Antibody recognition of a loop-rich site on a bacterial thioesterase domain

A protein surface built mostly from loops poses a mixed chemical problem. Nonpolar side chains lie among amides, lysines and exposed backbone, and a binder must cover the former while leaving the polar groups access to water or to new partners. The target here is a thioesterase domain-containing protein from Pseudomonadota, and the binder is an antibody Fv. All structures and binding outcomes are computed predictions, not measurements.

Target sequence: MQHEGFAELVGFEIFPKSDGTSTGTLEVQKEHLNPNGVVHGGALFTLLDTCLGAALMQRLDTGEICATLQISMNFLKPVFTGTVECRAHVVSKGKRIGNVRGELYVGEKLVGTADGNFAIMQPSK

Starting Fv: VH: QVQLVQSGAEVKKPGASVKVSCKAFGYTFTDYFIHWVRQAPGQGLEWVGWISHDGDWTRYAQKFQGRVTMTRDTSISTAYMELSRLRSDDTAVYYCARHNFRLEGGPLDYWGQGTMVTVSS VL: DIQMTQSPSSVSASVGDRVTIACQASQSIENYLNWYQQRPGKAPQLLIYKASTLYSGVPSRFSGSGSGTDFTLTINSLQPEDFATYYCQQQYLGTFTFGGGTKLEIK

A model of the two together, with the target as the first chain:
């Protein structure tokens, strides 16, 4: 639980590992639903963006940070209830760009996929 | 013509289970959710739950969680509601109704004729 | 949970009267409110959805209004076949709750 603010507002948890993978979970609540009772794509996207970034962060050198450049996401099935699990892994890491992929599940049901690129930076100082 | 036809009346003892069927006619069964709504004698309407168009998702009202199971068989355009561990206060007419989840604000536009379930000791 | 309160619980009226039935939600449901008619011994039938949209085949003497928390069903020029029980029902954020019903009886 390292993500206060927006992650806490949305209500998901991220569990990164040092092997370049990360998982995240969002337990669906009514606040995540659009008026028609379907989980909002924005909630899924936020979980996924954070999970992908967390996987890459575990592969960065001390003092480096990453920031989202682009994520392409496919919403494969509507989600109505349950717990959404994100599974992310680093595909490729260069000096300045990391490529990360992720999948969203509810139980064994694949509900979304994504491919993202993240900038790798060293803060000034 | 859109129609939902339900199975006949049932009489059960407390502790038993009942399975009510709802067969759909006149529309594409897999385009619609099926809801179940019950009405005890002399009482109002009470939502029991729904099953999604493809059968992959269900949602049940909290008071029925753990006692109700909703299924559907697309090969015969039929939805089912099974209620277990029956009590006398489960005596009611049980209705099925369809819901187009793709229509924003889509209502329960067609209802079955109802199935009376009587639980008596 | 979103609670729906209907008033009155019953009303007596004569053929030709104008009748209004109120429904209140415990929180805003925007316009995600439906109205149903139930004749004795029959299944409910849809009248109005999304607060004010008249369902196909329903007579124009029925109308709905409201948004947020306060909703009204109006029947203009009441007919003999309109003596029934009326239910409101919300479907906001994937939840489903019926009002307690309003029985419309002949005077």
């Amino acid at each position: 639980m390292q993500h206060e603010g927006f992650a806490e507002l949305v209500g998901f948890e991220i569990f990164p590992k040092s092997d370049g993978t990360s998982t995240g979970t969002l337990e669906v609540q009514k606040e995540h639903l659009n008026p028609n009772g379907v989980v909002h794509g924005g909630a899924l996207f936020t979980l996924l963006d954070t999970c992908l970034g967390a996987a890459l962060m575990q592969r960065l050198d001390t003092g480096e940070i990453c920031a989202t450049l682009q994520i392409s996401m496919n919403f494969l099935k509507p989600v109505f209830t349950g717990t959404v699990e994100c599974r992310a892994h680093v595909v490729s890491k260069g000096k300045r760009i990391g490529n990360v992929r992720g999948e969203l599940y509810v139980g064994e049901k694949l509900v979304g996929t994504a491919d993202g690129n993240f900038a790798i930076m060293q803060p000034s100082k | 013509q859109v129609q939902l036809v339900q199975s006949g009346a049932e009489v059960k003892k407390p502790g038993a289970s009942v399975k009510v069927s709802c067969k759909a006619f006149g529309y594409t069964f897999t385009d619609y959710f099926i809801h179940w709504v019950r009405q005890a004698p002399g009482q109002g309407l009470e939502w029991v739950g729904w099953i999604s168009h493809d059968g992959d998702w269900t949602r049940y009202a909290q008071k029925f969680q753990g006692r109700v199971t909703m299924t559907r068989d697309t090969s015969i355009s039929t939805a089912y509601m099974e209620l277990s561990r029956l009590r006398s206060d489960d005596t009611a007419v049980y209705y099925c109704a369809r819901h187009n989840f793709r229509l924003e604000g889509g209502p329960l536009d067609y209802w079955g004729q109802g199935t009376m379930v009587t639980v008596s000791s | 949970d979103i609670q729906m309160t209907q008033s009155p619980s019953s009303v007596s009226a004569s053929v030709g009267d104008r009748v209004t039935i109120a429904c209140q939600a415990s929180q805003s449901i925007e316009n995600y409110l439906n109205w149903y008619q139930q004749r004795p011994g029959k299944a409910p039938q849809l009248l109005i959805y999304k607060a004010s949209t008249l369902y196909s085949g329903v007579p124009s003497r029925f109308s709905g209004s409201g948004s947020g928390t306060d909703f009204t069903l109006t029947i203009n020029s009441l007919q003999p076949e309109d003596f029934a029980t009326y239910y409101c029902q919300q479907q906001y954020l994937g939840t489903f709750t019926f009002g307690g019903g309003t029985k419309l009886e002949i005077k």

Binder residues are marked HC for the heavy chain or LC for the light chain, and unmarked residues belong to the target. Numbering runs sequentially along each chain.

In the starting design, HC Phe33, HC Trp50, HC Trp57 and HC Phe101 gather around the target's Phe80. The light chain meets Pro35, while the CDR-H3 backbone hydrogen-bonds to Asn36. Each variant is made from, and compared with, the best design so far, called the baseline.

The first variant combines HC Leu103Ile in CDR-H3 with LC Leu93Phe in CDR-L3. The HC leucine grazes Asn36, and the LC leucine shares a backbone-to-backbone hydrogen bond with Pro35. Compared with the baseline, predicted affinity is about the same, and neither substitution is kept. The isoleucine remains marginal. The phenylalanine preserves the hydrogen bond and spreads over Lys30, Leu33, Asn34 and Pro35, so broader contact need not bring a gain.

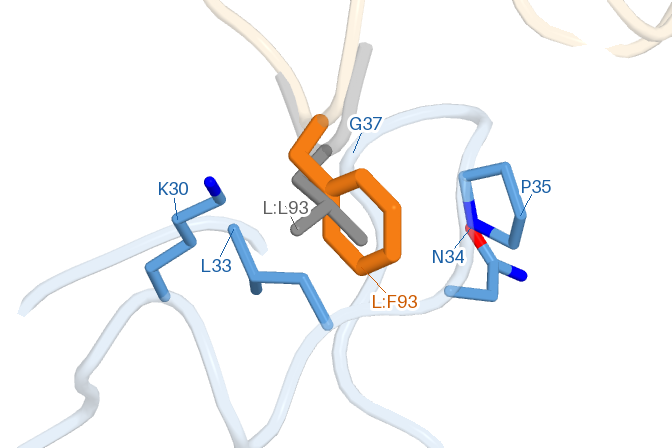
LC Leu93Phe is shown with the old side chain in gray, the new one in orange, and target Lys30, Leu33, Asn34 and Pro35 in blue. In every panel, a dashed line is a polar contact in that particular model; the text counts only contacts that most of the models share.

LC Tyr32Arg replaces a CDR-L1 ring that rests on Pro35. The predicted result is neutral, and the baseline stands. Arginine only brushes Pro35 and Asn36. Elsewhere, HC Asp56 forms a salt bridge with Lys77, HC Phe101 reaches Pro78 and LC Leu93 meets Leu33, which may offset the lost packing.

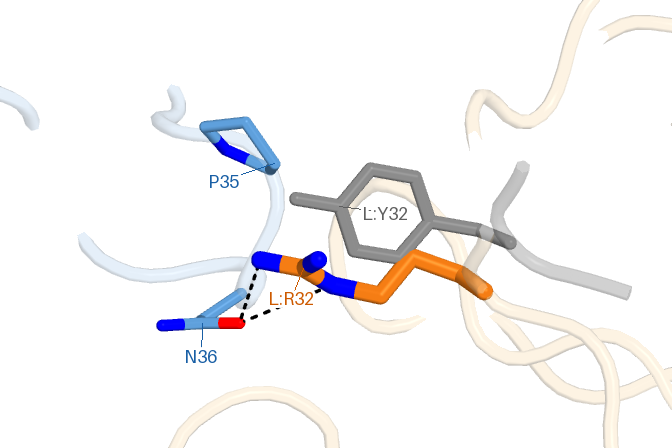
LC Tyr32Arg is shown beside target Pro35 and Asn36.

The next variant pairs HC Arg59Tyr, at a CDR-H2 position skimming Leu33, Phe80 and Thr81, with LC Tyr32Leu, over Pro35. The pair appears inconsequential for modelled binding and is set aside. HC Tyr59 finds no lasting contact, LC Leu32 still covers Pro35, and LC Leu93 gains Leu33. An aliphatic side chain can apparently stand in for the ring against this proline.

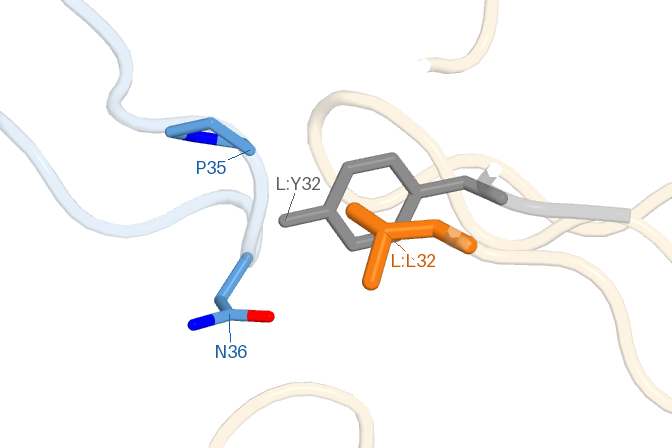
LC Tyr32Leu is shown beside target Pro35 and Asn36.

HC Trp57Phe shrinks the CDR-H2 aromatic that lies against Val79, Phe80, Thr81 and Val106. This variant shows a gain in predicted affinity and becomes the baseline. Phenylalanine keeps all those partners, while HC Trp50 gains Thr81, HC Phe101 gains Pro78 and HC Asp56 forms a salt bridge with Lys77. The smaller ring probably covers this largely nonpolar patch while letting its neighbours settle closer.

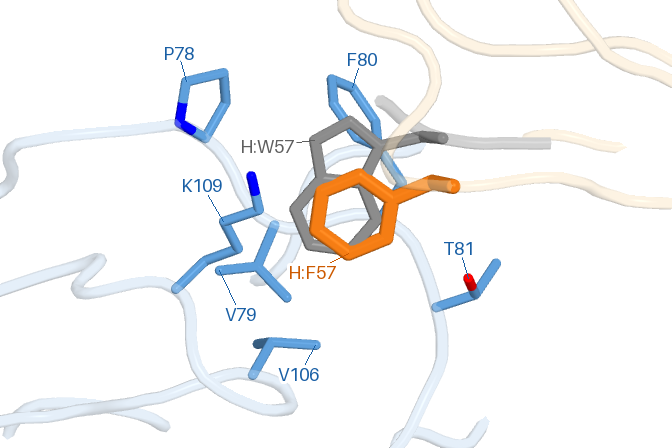
HC Trp57Phe is shown with target Val79, Phe80, Thr81 and Val106.

HC His53Tyr, HC Arg102Trp and LC Tyr32Arg are then made together. Beforehand, the histidine contacts Phe80, the HC arginine has no stable partner and the LC tyrosine covers Pro35. The computed outcome is an improvement, and all three are carried forward. LC Arg32 now hydrogen-bonds to Asn36, a natural role for a guanidinium donor. Both new aromatics graze Pro78, and HC Tyr53 also grazes Phe80. HC Trp50 loses Thr81, and HC Phe101 loses Pro78 and its backbone bond to Asn36. The new hydrogen bond may help, but the arginine alone was neutral earlier, and credit cannot be assigned.

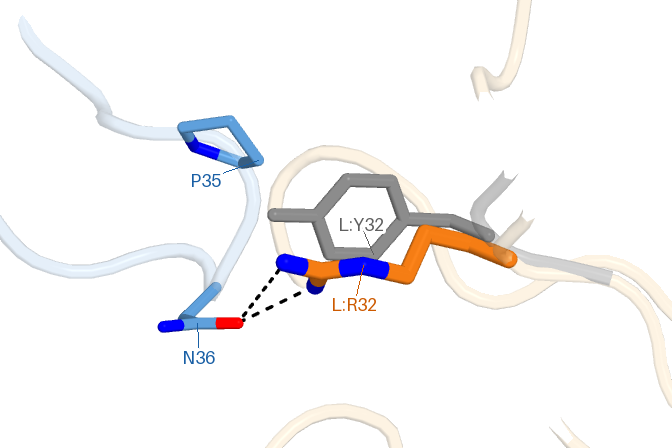
LC Tyr32Arg is shown with target Pro35 and Asn36.

HC Phe33Ser changes a CDR-H1 residue lying against Phe80, and the accompanying LC Arg32Tyr changes the partner of Asn36. The combination appears severely detrimental to predicted binding and is dropped. No reliable bound arrangement emerges. Serine plausibly leaves Phe80 partly uncovered, although the reversion may contribute.

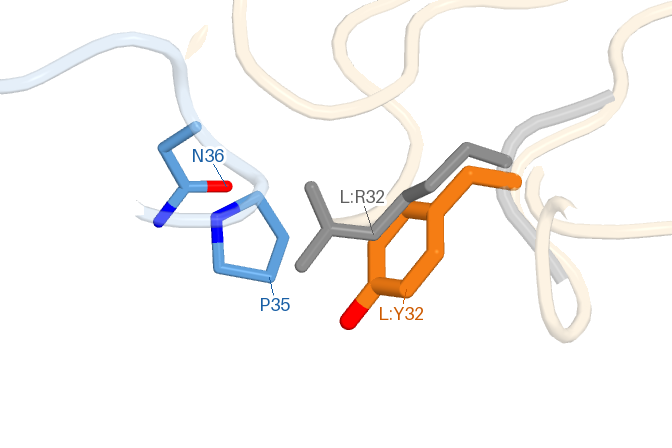
LC Arg32Tyr is overlaid on the earlier design's pose, beside target Pro35 and Asn36.

Another variant joins HC Tyr53Asn, HC Thr58Arg and LC Arg32Tyr. The outgoing residues respectively graze Pro78 and Phe80, bond through the backbone to Thr81, and bond to Asn36. Predicted affinity falls, and the baseline is retained. HC Arg58 keeps the backbone bond, but HC Asn53 makes no stable contact. LC Tyr32 returns to Pro35, and the backbones of HC Phe101 and HC Gly105 bond to Asn36. These restored contacts seem insufficient to repay what is lost.

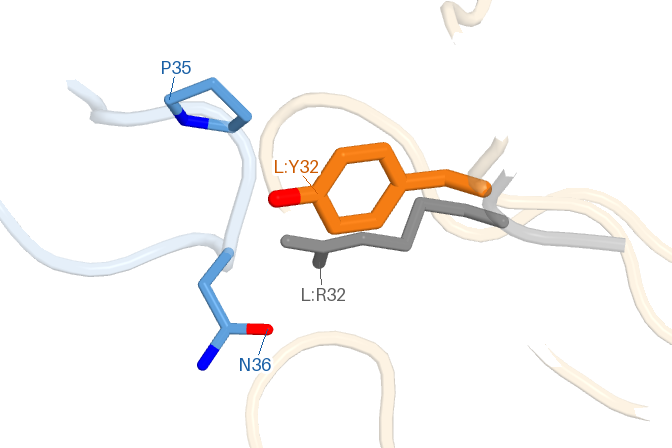
LC Arg32Tyr is shown beside target Pro35 and Asn36.

HC Asp31Glu lengthens a CDR-H1 residue with no persistent contact, while HC Tyr53His exchanges the ring at the edge of Pro78 and Phe80. The prediction is a large setback, and neither is kept. Neither new side chain engages the target steadily, and the contacts do not explain so large an effect.

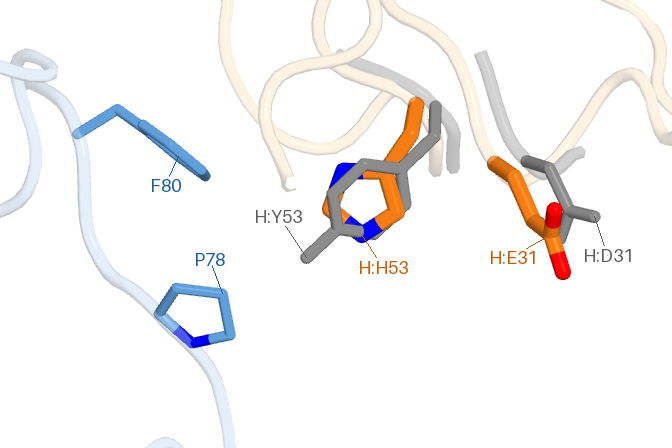
HC Tyr53His and HC Asp31Glu are shown with target Pro78 and Phe80.

HC Phe101Arg and LC Leu93Lys introduce positive charges. The phenylalanine lies against Val38 and Phe80, and the leucine touches Leu33 while bonding to the Pro35 backbone. The pair appears strongly detrimental to modelled binding and is discarded. Lysine preserves the leucine's contacts, whereas arginine loses hold of the target. This points to HC position 101, where a charged group would poorly match the nonpolar partners, though the effect is not isolated.

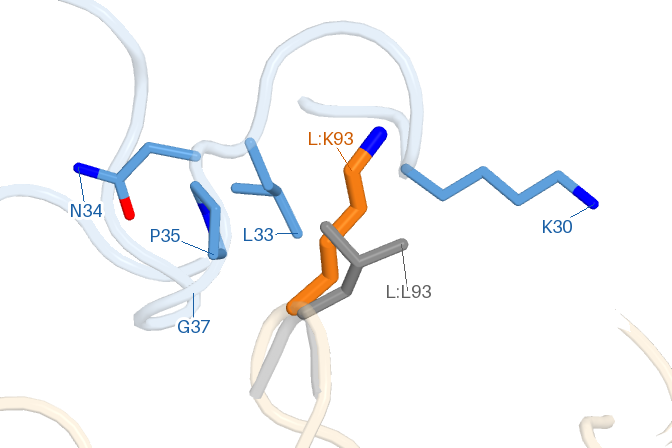
LC Leu93Lys is shown with target Lys30, Leu33, Asn34 and Pro35.

LC Arg32Thr alone shortens the side chain that hydrogen-bonds to Asn36. This variant shows a loss of predicted affinity and is not adopted. Threonine makes no lasting contact, and Thr81 loses both its bond to the HC Thr58 backbone and its packing with HC Arg59. Although threonine can donate a hydrogen bond, it probably lacks the reach.

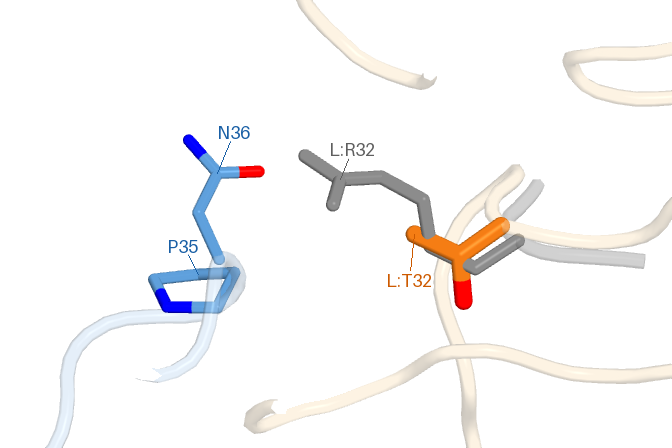
LC Arg32Thr is shown beside target Pro35 and Asn36.

Next come HC Tyr53Phe at the margin of Pro78 and Phe80, HC Phe101Ser against Val38 and Phe80, and LC Arg32Trp at the bond to Asn36. The computed result is a major setback, leaving the baseline unchanged. The complex cannot be modelled with confidence. Loss of the HC Phe101 ring is again a plausible cause, but either companion could share responsibility.

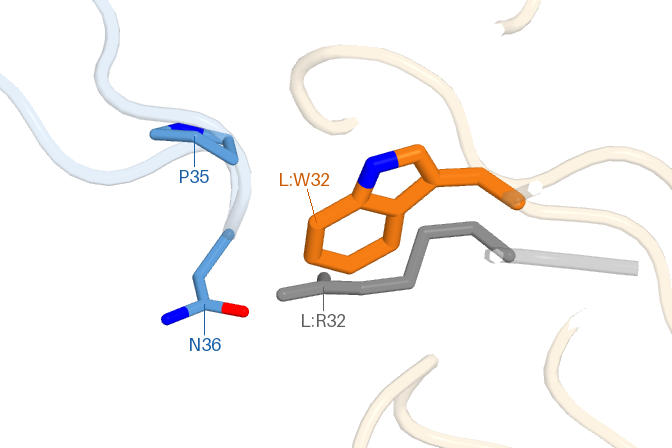
LC Arg32Trp is shown beside target Pro35 and Asn36.

HC Phe57Glu places a carboxylate where the ring meets Val79, Phe80, Thr81 and Val106. It appears detrimental to predicted binding, so phenylalanine stays. Glutamate keeps Phe80 and forms a salt bridge with Lys109, but gives up the rest of the patch. HC Tyr53 settles on Pro78, while HC Thr58 and HC Arg59 lose their hold on the Phe80–Thr81 stretch. The ion pair probably cannot repay the lost nonpolar burial and the cost of desolvating a charge.

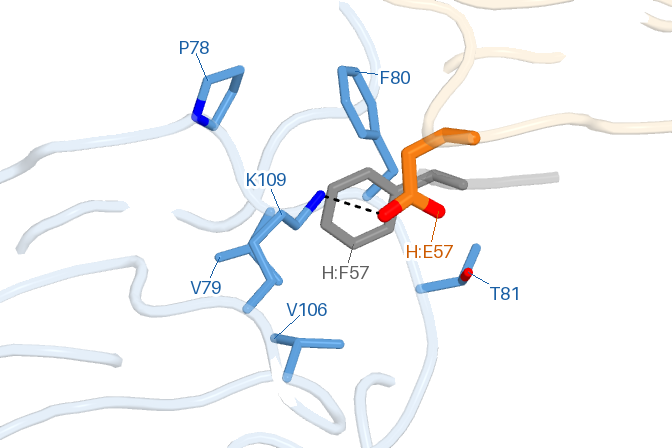
HC Phe57Glu is shown with target Val79, Phe80, Thr81, Val106 and Lys109.

HC Phe33Tyr, HC Phe57Leu and HC Thr58Tyr together alter a ring on Phe80, the ring spanning Val79 to Thr81 and Val106, and the residue whose backbone bonds to Thr81. The modelled outcome is a large setback, and none is retained. Without a dependable bound structure, the cause is uncertain. Added bulk near Phe80 and the loss of a flat aromatic face are both candidates.

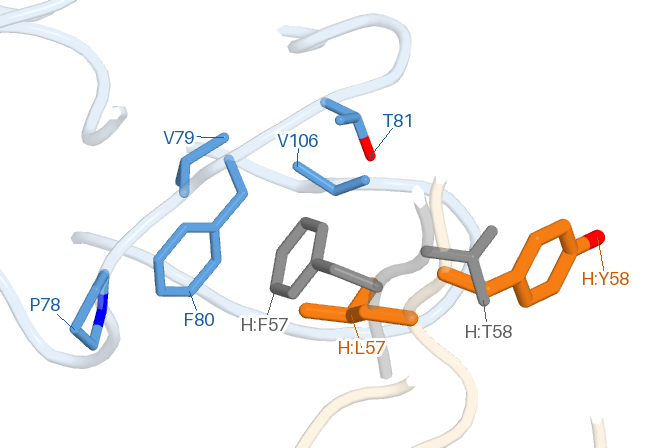
HC Phe57Leu and HC Thr58Tyr are overlaid on the earlier design's pose, with target Val79, Phe80, Thr81 and Val106.

HC Phe101Asp replaces the ring against Val38 and Phe80, while LC Gly94Ala adds a methyl group where glycine lightly touches Pro35, Asn36 and Gly37. The pair appears highly detrimental to computed binding and is dropped. No trustworthy pose is found. Aspartate would suit the nonpolar patch poorly, consistent with the arginine and serine variants, though alanine might also strain CDR-L3.

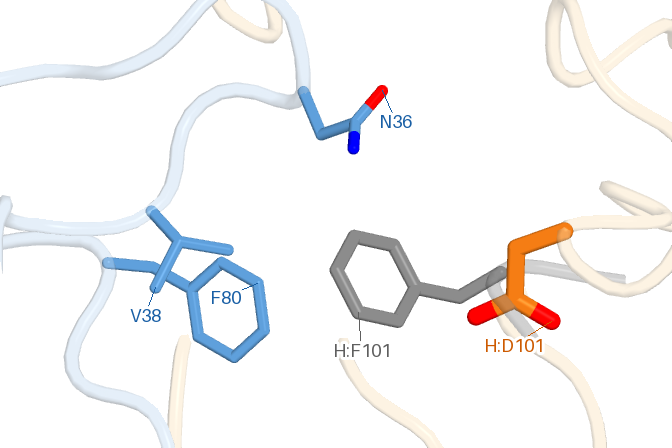
HC Phe101Asp is overlaid on the earlier design's pose, with target Asn36, Val38 and Phe80.

HC Arg59Ile is combined with HC Gly106Ser in CDR-H3. The arginine hydrogen-bonds to the Phe80 backbone and leans on Thr81, while the glycine has no regular contact. Predicted affinity rises, and this variant becomes the baseline. Isoleucine keeps the Thr81 packing without the hydrogen bond, and serine gains no stable partner. LC Arg32 now also rests on Pro35, and HC Thr58 loses its bond to Thr81. Isoleucine may be cheaper to bury than arginine, or serine may steady its loop, but the two effects are not separated.

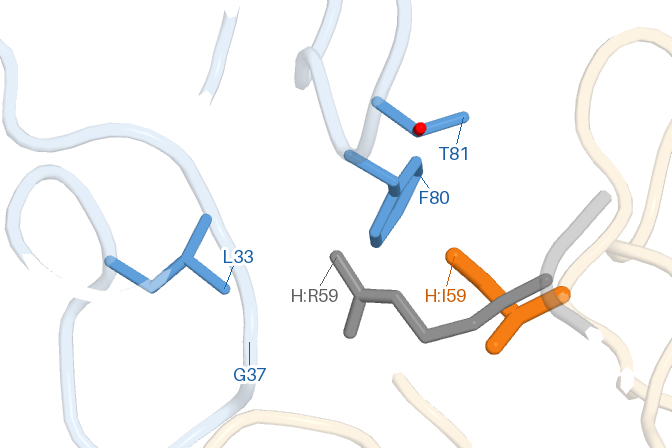
HC Arg59Ile is shown with target Leu33, Gly37, Phe80 and Thr81.

HC Tyr53Arg, HC Ile59Leu and LC Leu93Ile change residues that respectively graze Pro78, contact Thr81, and touch Leu33 while bonding to the Pro35 backbone. The prediction is a severe setback, and the baseline holds. The binder cannot be placed reliably, so contacts cannot distinguish the effect of the new charge from that of altered branching.

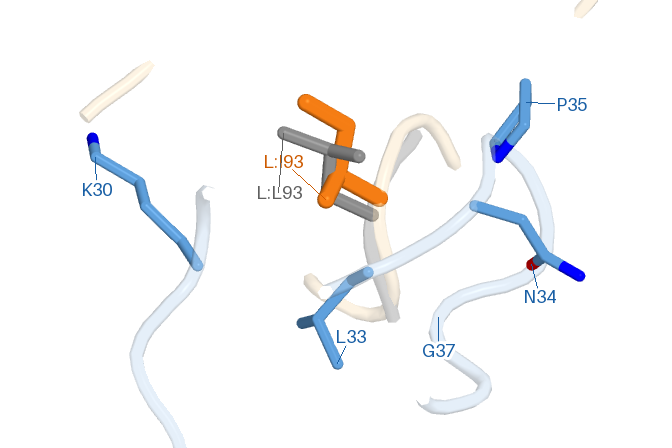
LC Leu93Ile is shown with target Lys30, Leu33, Asn34 and Pro35.

The best design overall carries HC His53Tyr, HC Trp57Phe, HC Arg59Ile, HC Arg102Trp, HC Gly106Ser and LC Tyr32Arg. Its predicted binding is far better than that of the starting design, and its interface is modelled with moderate confidence.

Final Fv: VH: QVQLVQSGAEVKKPGASVKVSCKAFGYTFTDYFIHWVRQAPGQGLEWVGWISYDGDFTIYAQKFQGRVTMTRDTSISTAYMELSRLRSDDTAVYYCARHNFWLEGSPLDYWGQGTMVTVSS VL: DIQMTQSPSSVSASVGDRVTIACQASQSIENRLNWYQQRPGKAPQLLIYKASTLYSGVPSRFSGSGSGTDFTLTINSLQPEDFATYYCQQQYLGTFTFGGGTKLEIK

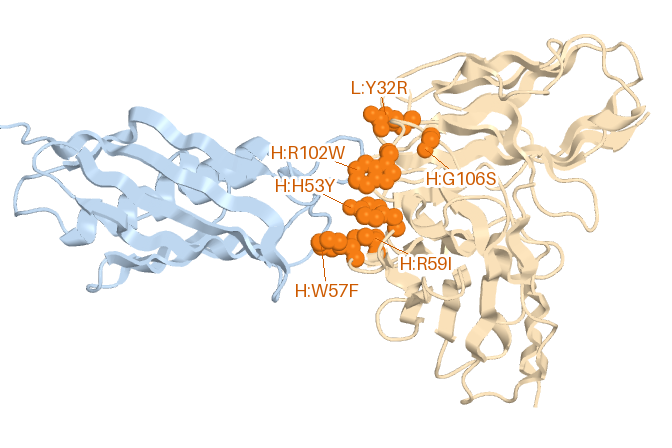
The final complex is shown with the target in pale blue, the binder in pale orange and the side chains that differ from the start as orange spheres.

For this target, the predictions favor an aromatic enclosure of Phe80, built from HC Phe33, HC Trp50, HC Phe57 and HC Phe101 and extending to Val38, Val79 and Val106. The clearest preference is at HC position 57, where phenylalanine outperforms both tryptophan and glutamate in single substitutions. Acidic residues are accommodated alongside this cluster, where HC Asp54 and HC Asp56 form salt bridges with Lys77.

On the neighbouring target loop, the favored arrangement has LC Tyr92 against Pro35, the LC Leu93 backbone bonded to that proline, and a long donor, LC Arg32, reaching Asn36. The arginine's value appears to depend on its setting. HC Tyr53 and HC Trp102 are supported only as a group with it, and HC Ile59 on Thr81 only together with HC Ser106.

The predictions disfavor threonine at LC position 32 and trading the HC Phe57 ring for a salt bridge. Every variant that replaces HC Phe33, HC Tyr53 or HC Phe101 also fares worse, although always with other substitutions present. Above all, they argue against small polar or charged side chains in place of the rings around Phe80.